Target, a bacterial ferrous iron transporter FeoA-like domain-containing protein: MCLLHMKVGEMACIDALNVNSELKKRLNALGFIRDTNICIKNFGLFKSTVQVMINHSFIALRKSEASLIEVHKI

Starting minibinder: SELLKRELLEIVRILIAYYKRLAEASPKDGKLQAIYWDLLEAEKRVLEADDDAEKLREIGEAIIKYLEKNGKGEFVFRQVDRIKEVAKKLAN

Folding the sequences together gives this model.
């Protein structure tokens, strides 16, 4: 499933990043790496952003970015 | 209600510029980044609503609730008050 379809408060584990190499580098630098756990903290106005805690950091992703991150609920 | 759409769009664009500056000044603040991106989505929805007064009113109400929860400071709440006045006019 993709990160966008998770619910607030759920824990997820990253399975894959289906993104171009530029975006992949930026997401990897922020800690979005396979097998990393994330906590869904909030969704923005009109669900246009997904806000998560990853590696002790609060990171916002645009809806389009979140839709390309494959996860499984844990 | 083309005039009311233009007024709502102006207010949203003022807020976009404000939060863009705040997010650029604090690039590690994910909450500011989220507000900036969320307001860009709001702008898109206002543009796509054409002259549909009910849709514009619904978008305005959503922005009001969002900024009452997530916004801070007198400048932001002055813009919220302006959106409230536009939404009242759209309801008539």
């Amino acid at each position: 499933m993709c990160l966008l379809h998770m619910k607030v408060g759920e824990m997820a584990c990253i399975d894959a990043l289906n993104v171009n190499s530029e975006l992949k580098k930026r997401l990897n630098a922020l800690g979005f790496i396979r097998d990393t756990n994330i906590c869904i903290k909030n969704f923005g106005l009109f669900k246009s952003t997904v806000q998560v805690m990853i590696n002790h950091s609060f990171i916002a992703l645009r809806k389009s970015e979140a839709s390309l991150i494959e996860v499984h609920k844990i | 209600s083309e005039l009311l759409k233009r007024e709502l769009l102006e207010i949203v664009r003022i807020l976009i510029a404000y939060y863009k500056r705040l997010a650029e000044a604090s690039p590690k603040d994910g909450k500011l980044q989220a507000i900036y991106w969320d307001l860009l989505e709001a702008e898109k929805r206002v543009l796509e609503a054409d002259d549909d007064a009910e849709k514009l009113r619904e978008i305005g109400e959503a922005i009001i609730k969002y900024l009452e929860k997530n916004g801070k400071g007198e400048f932001v709440f002055r813009q919220v008050d302006r959106i409230k006045e536009v939404a009242k006019k759209l309801a008539n």

All structures and effects described here are computed predictions of the binding interface, not measurements.

## Variant 1: A34S and E41R

In the binder's second helix, Ala34 touches target Gln51, and Glu41 lies against target Phe46 and Ser48. What do an added hydroxyl and a reversed charge do?

Prediction: A large loss of affinity, with no reliable binding pose. Either substitution could be responsible, and the starting design remains the running best.

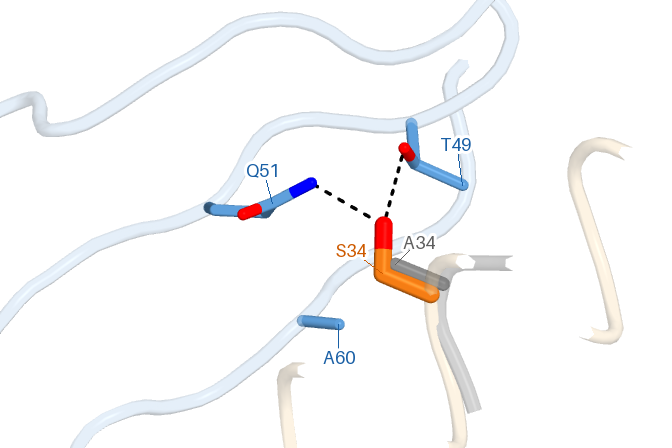
A34S beside target Thr49, Gln51 and Ala60, with the old side chain gray, the new one orange and target residues blue, as in all close-ups. Throughout, dashed lines are the polar contacts of just the one model drawn; the text goes by what most predictions agree on, which may be fewer bonds.

## Variant 2: E41G and E54K

Binder Glu41 meets target Phe46 and Ser48, while Glu54, in the third helix, makes no lasting target contact. What follows from removing one side chain and reversing the other's charge?

Prediction: The pair is expected to enhance affinity greatly and becomes the running best. Gly41 only grazes those target residues, and Lys54 stays clear. Binder Ala42 now reaches target Phe46, and binder Asp38 settles against target Thr49, trading a hydrogen bond to Ser48 for one to the Thr49 backbone. Losing bulk at 41 may let the helix sit closer to this target loop.

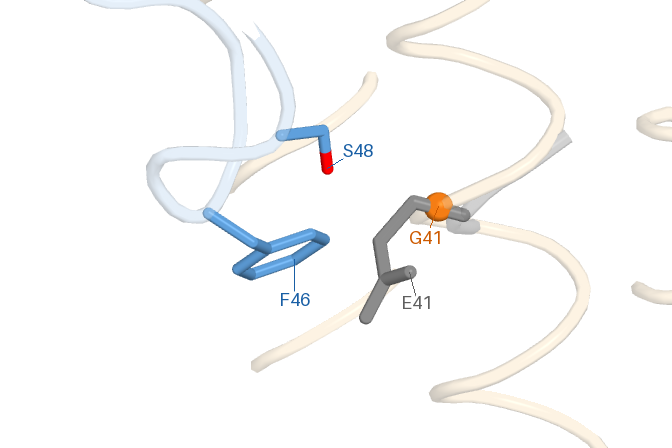
E41G beside target Phe46 and Ser48.

## Variant 3: L40E and K65E

Neither binder Leu40, in the second helix, nor Lys65, in the third, keeps steady contact with the target. Do glutamates here matter?

Prediction: A gain in affinity, making this the running best. Glu40 brushes target Arg62, while Glu65 remains out of contact. Attraction to the positive arginine is a plausible reason, though neither substitution is tested alone.

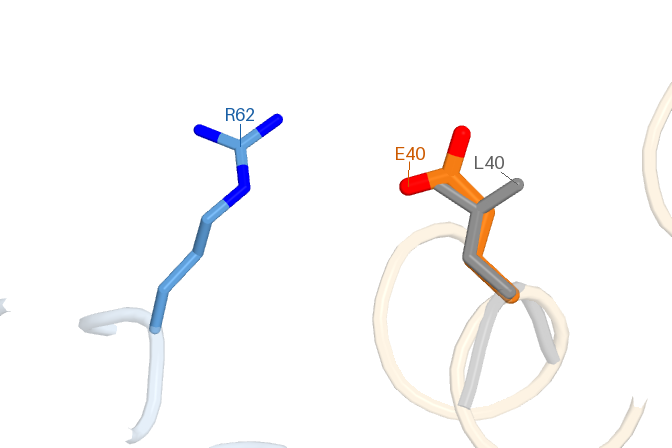
L40E near target Arg62.

## Variant 4: K31W and D38I

Binder Lys31 rests on target Phe58. Binder Asp38 touches target Gly44, Leu45 and Thr49, hydrogen bonding to the backbones of the last two and the Thr49 side chain. How do two hydrophobic replacements fare?

Prediction: Affinity is expected to fall sharply, and no convincing complex forms. Isoleucine cannot make the aspartate's side-chain hydrogen bonds, a likely cause, although bulky Trp31 may contribute. The running best stands.

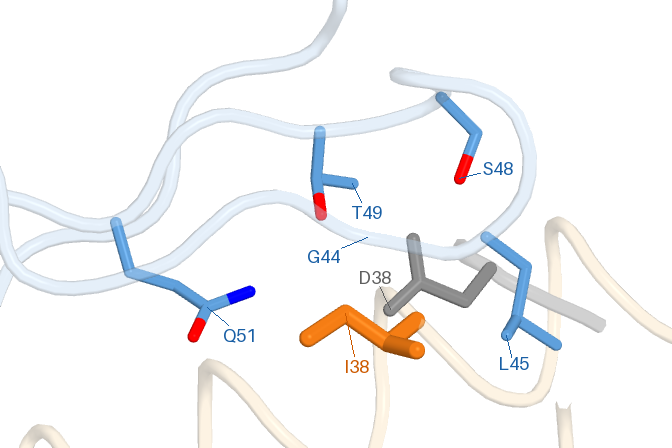
D38I among target Gly44, Leu45, Ser48, Thr49 and Gln51.

## Variant 5: E40M and Y66K

Binder Glu40 lightly touches target Arg62, and Tyr66, in the third helix, leans on target Leu45. What if the first loses its charge and the second gains one?

Prediction: A large loss, with the binder's placement uncertain, so neither is kept. The pair removes both an acid near arginine and a ring that probably shields the leucine.

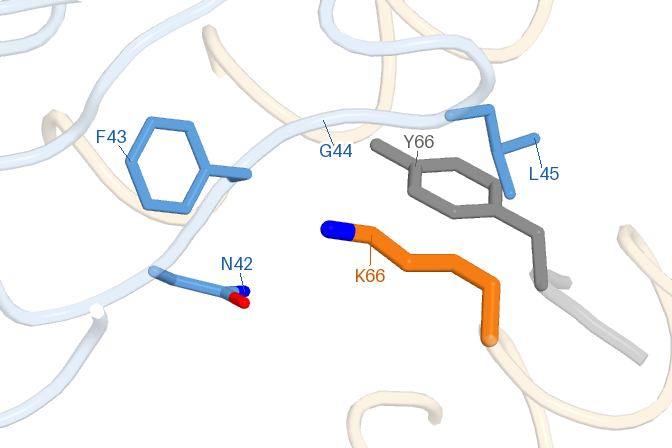
Y66K beside target Asn42, Phe43, Gly44 and Leu45.

## Variant 6: G30F and A62I

Binder Gly30 skims target Phe58 and Ala60, and binder Ala62 contacts target Phe46. What does more hydrophobic bulk do?

Prediction: It is expected to reduce affinity, and the running best is unchanged. Phe30 lies against target Phe58 and Ile59, and Ile62 still meets Phe46. These contacts do not explain the loss.

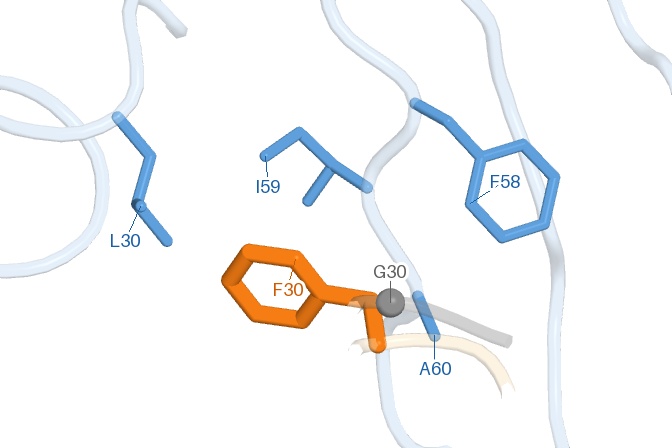
G30F near target Leu30, Phe58, Ile59 and Ala60.

## Variant 7: G30E and D38Q

Binder Gly30 sits just at target Phe58 and Ala60, while binder Asp38 hydrogen bonds to target Leu45 and Thr49. How do longer polar side chains compare?

Prediction: A large loss and no dependable pose, so both are dropped. Glutamine can hydrogen bond, but its extra length and missing charge may not suit the loop. Glu30 also brings charge toward a nonpolar patch.

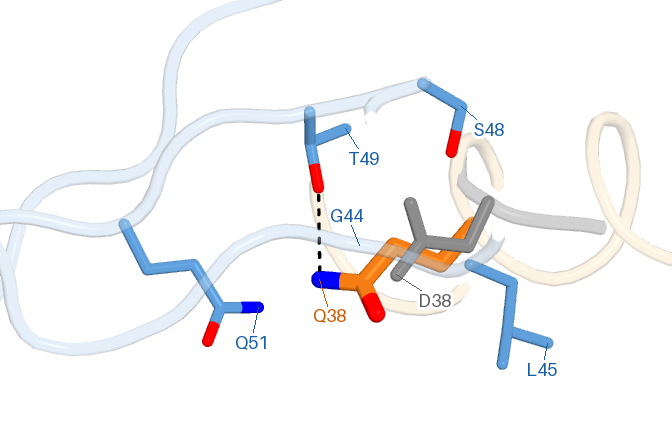
D38Q among target Gly44, Leu45, Ser48, Thr49 and Gln51.

## Variant 8: D38V and Y66W

Binder Asp38 and Tyr66 both contact target Leu45, the aspartate through a hydrogen bond to its backbone. What happens with a valine and a larger ring?

Prediction: The pair is expected to reduce affinity greatly and is set aside, with no clear binding mode. Valine is near aspartate in size but offers the loop no polar partner. The effect of Trp66 cannot be separated.

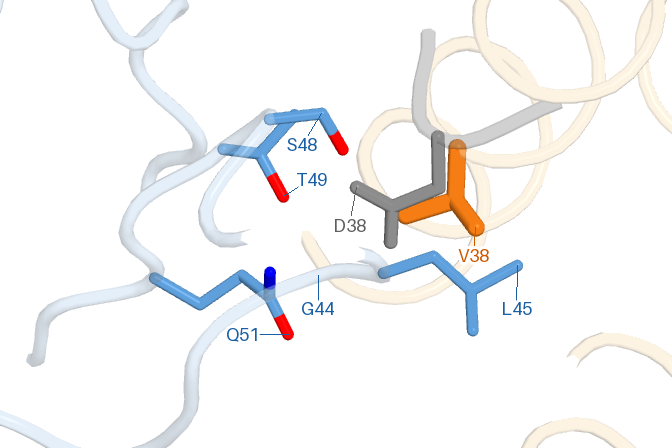
D38V among target Gly44, Leu45, Ser48, Thr49 and Gln51.

## Variant 9: K31M and G41W

Binder Lys31 contacts target Phe58, and binder Gly41 grazes target Phe46 and Ser48. How do nonpolar side chains fare beside these phenylalanines?

Prediction: A large loss, without a trustworthy pose, leaves the running best in place. Methionine resembles the nonpolar stem of lysine, so crowding by Trp41 seems the likelier cause.

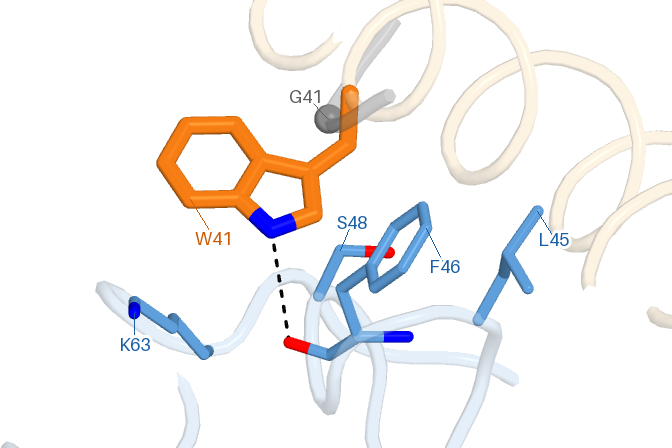
G41W near target Leu45, Phe46, Ser48 and Lys63.

## Variant 10: A34Y and R45Y

Binder Ala34 touches target Gln51, and binder Arg45 lies along target Phe46. What do two tyrosines bring?

Prediction: A large loss, and neither is kept. Tyr34 spreads across target Thr49, Gln51, Phe58 and Ala60, and Tyr45 retains Phe46, but binder Trp37 loses target Leu61. The ring at 34 may wedge the helix away from the target's strands despite touching more residues.

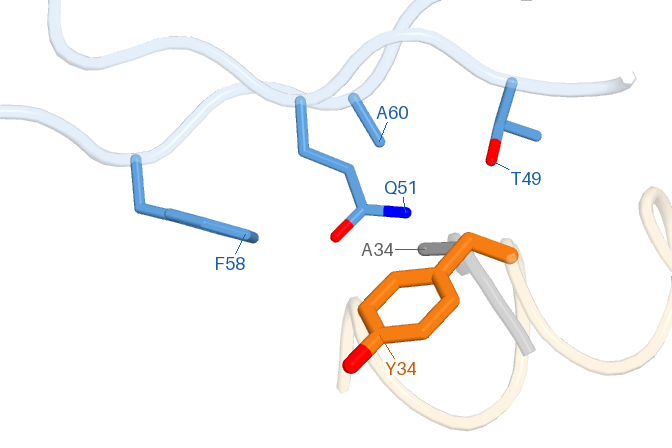
A34Y against target Thr49, Gln51, Phe58 and Ala60.

## Variant 11: R45A and I59V

Binder Arg45 and Ile59 contact target Phe46 from the second and third helices. What does shortening both do?

Prediction: Essentially no change in affinity, so the running best stays. Both smaller residues still reach Phe46, suggesting that the arginine's length and charge are dispensable.

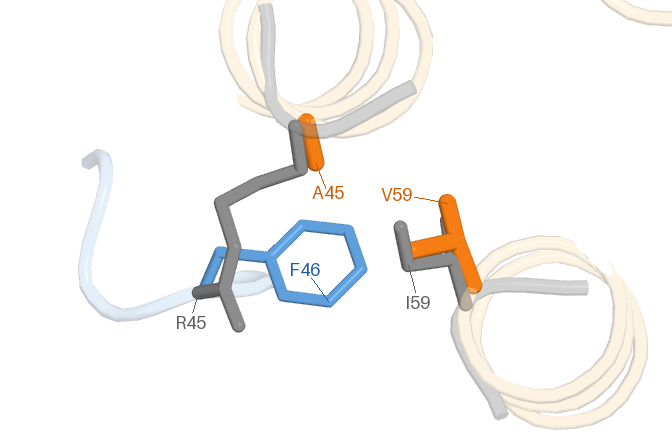
R45A and I59V around target Phe46.

## Variant 12: K31M and G41K

Binder Lys31 rests on target Phe58, and binder Gly41 is just within reach of target Phe46 and Ser48. What if methionine is paired with a flexible lysine?

Prediction: Affinity is expected to drop steeply, and the variant is discarded. Met31 keeps Phe58, and Lys41 presses against Phe46 and Ser48. Binder Asp38 regains its hydrogen bond to target Ser48 but loses its packing and backbone bond with Thr49, while binder Ile59 loses Phe46. A side chain at 41 appears to undo the closer fit.

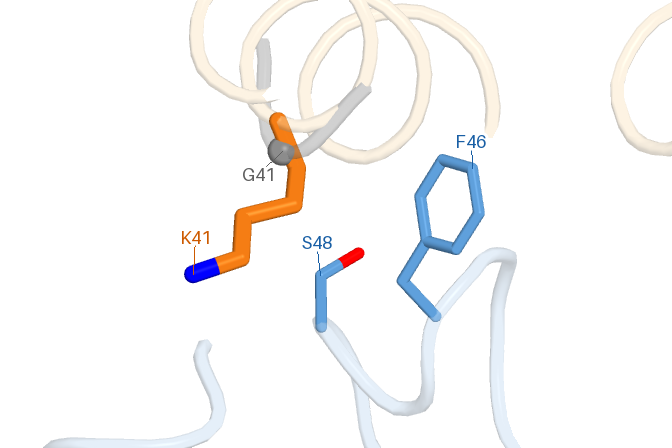
G41K beside target Phe46 and Ser48.

## Variant 13: D38I and A42V

Binder Asp38 hydrogen bonds to target Leu45 and Thr49, and binder Ala42, one helical turn on, touches target Phe46. How do two branched side chains fare?

Prediction: A large loss with no credible pose, so neither carries forward. Missing hydrogen bonds at 38 again offer an explanation, leaving the effect of Val42 unknown.

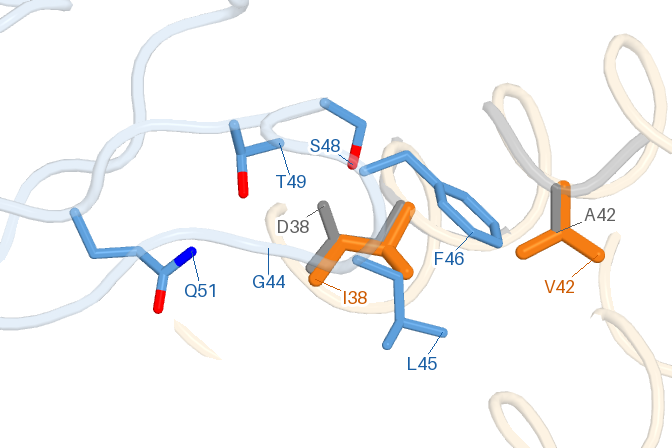
D38I and A42V near target Gly44, Leu45, Phe46, Ser48, Thr49 and Gln51.

## Variant 14: D38F and Y66V

Binder Asp38 contacts target Gly44, Leu45 and Thr49, and binder Tyr66 covers Leu45. What if the ring sits at 38 instead, with valine at 66?

Prediction: This is expected to reduce affinity greatly, and the pose is unresolved. Phenylalanine probably crowds a polar site, while valine may be too short to cover the leucine. The running best holds.

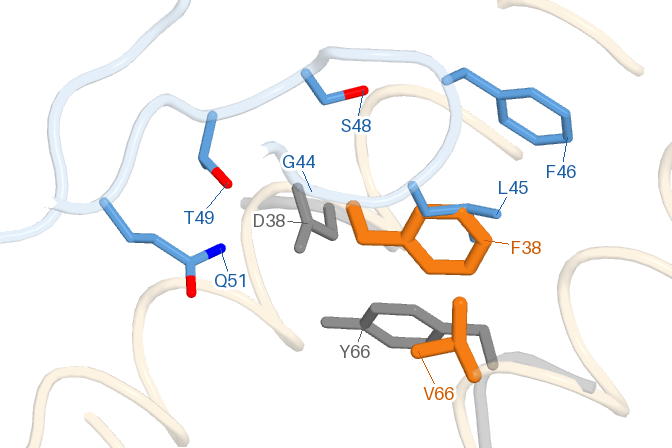
D38F and Y66V, laid onto the earlier design's pose, near target Gly44, Leu45, Phe46, Ser48, Thr49 and Gln51.

## Variant 15: W37Y and R45V

Binder Trp37 spans target Thr49, Ala60, Leu61 and Arg62 on the strands, and binder Arg45 contacts target Phe46. What do a smaller ring and a short nonpolar residue do?

Prediction: A gain in affinity, and a new running best. Tyr37 keeps all those contacts except Leu61. Val45 meets target Phe46, now joined by binder Ile63, though binder Asp38 loses its bond to the target's Thr49 backbone. A snugger nonpolar pocket around Phe46 may be the reason, but the credit cannot be divided.

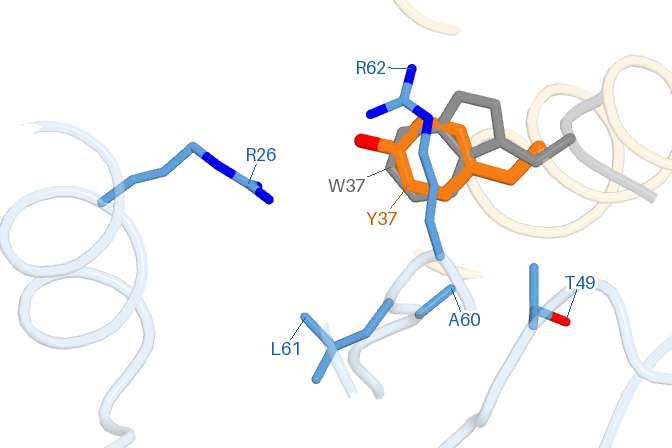
W37Y near target Arg26, Thr49, Ala60, Leu61 and Arg62.

## Variant 16: K31M and K72N

Binder Lys31 lies on target Phe58, while Lys72, in a binder loop, has no regular target contact. Does removing both charges matter?

Prediction: Affinity is expected to stay about level, and the running best is retained. Met31 only brushes Phe58, and Asn72 stays away. This tolerance points to position 41 as the source of the losses in variants 9 and 12.

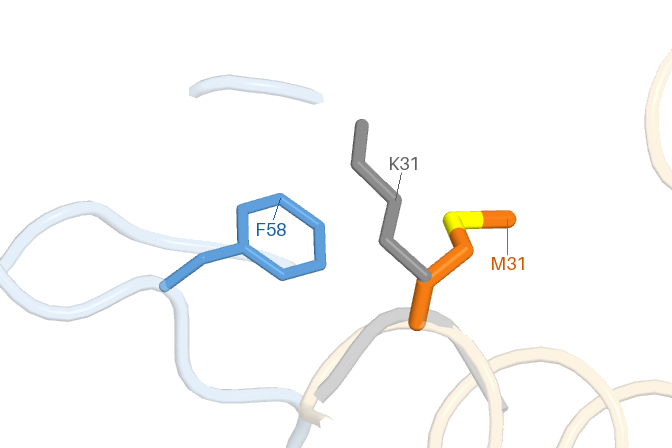
K31M beside target Phe58.

## Variant 17: E40D and I63V

In the running best, binder Glu40 forms a salt bridge with target Arg62, and binder Ile63 contacts target Phe46. What does trimming a carbon from each do?

Prediction: No appreciable change, so neither is adopted. Asp40 preserves the salt bridge, and Val63 lightly touches target Leu45 and Phe46. Charge seems to matter more than length at 40.

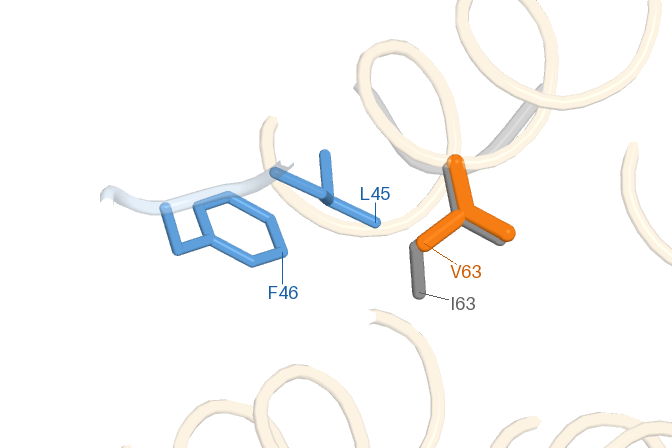
I63V beside target Leu45 and Phe46.

## Variant 18: G41N and Y66G

Binder Gly41 grazes target Ser48, and binder Tyr66 rests against target Leu45. What follows from adding one side chain and removing the other?

Prediction: A large loss, so the running best stands. Asn41 contacts Ser48, and Gly66 leaves Leu45. Binder Asp38 shifts its hydrogen bond from target Thr49 to Ser48, and binder Ala42 loses target Phe46. Crowding at 41 and an uncovered leucine may both contribute.

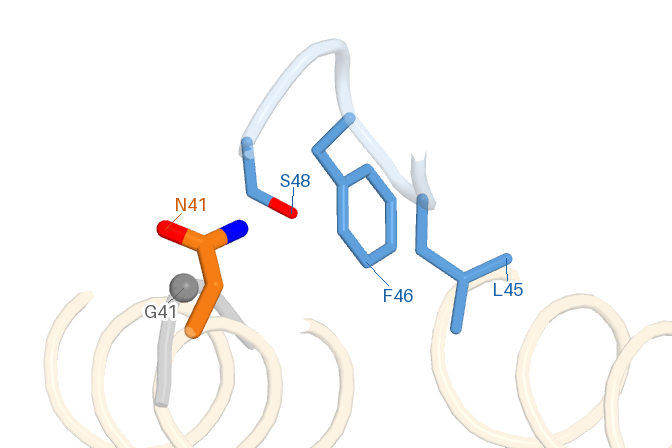
G41N near target Leu45, Phe46 and Ser48.

## The final design

Variant 15 is the overall best, carrying W37Y, L40E, E41G, R45V, E54K and K65E. It has a confidently modelled interface and a large predicted gain in affinity over the start.

Final sequence: SELLKRELLEIVRILIAYYKRLAEASPKDGKLQAIYYDLEGAEKVVLEADDDAKKLREIGEAIIEYLEKNGKGEFVFRQVDRIKEVAKKLAN

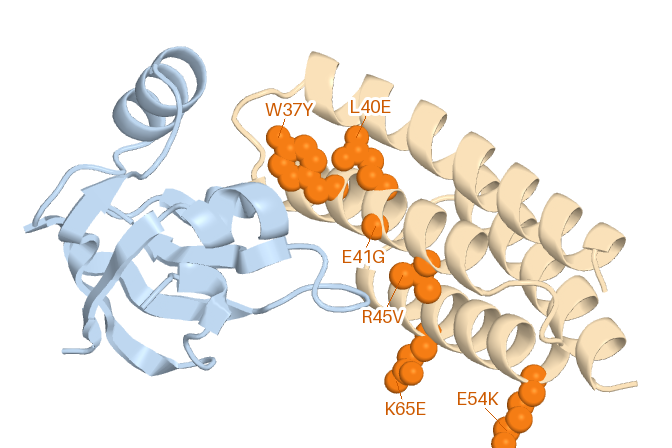
The whole final complex, with the target pale blue, the binder pale orange and side chains that differ from the start as orange spheres.

## What this target wants

The predictions favor a close fit to the target loop from Gly44 to Ser48. Binder Asp38 hydrogen bonds to the target's Leu45 backbone and Thr49, and glycine at binder position 41 appears to leave room for that approach. Target Phe46 suits small or medium nonpolar residues at binder positions 42, 45, 59, 62 and 63, while binder Tyr66 covers target Leu45.

On the target's strands, the models favor binder Tyr37 over Thr49, Ala60 and Arg62, an acid at binder 40 facing Arg62, and a small alanine at binder 34 against Gln51. Lysine or methionine at binder 31 serves beside target Phe58.

The predictions argue against replacing binder Asp38 or Tyr66, restoring a side chain at 41, or adding bulk at 30, 34 or 62. Because substitutions always come in pairs, the warnings are firmest where the pattern repeats with different partners, especially at 38 and 41.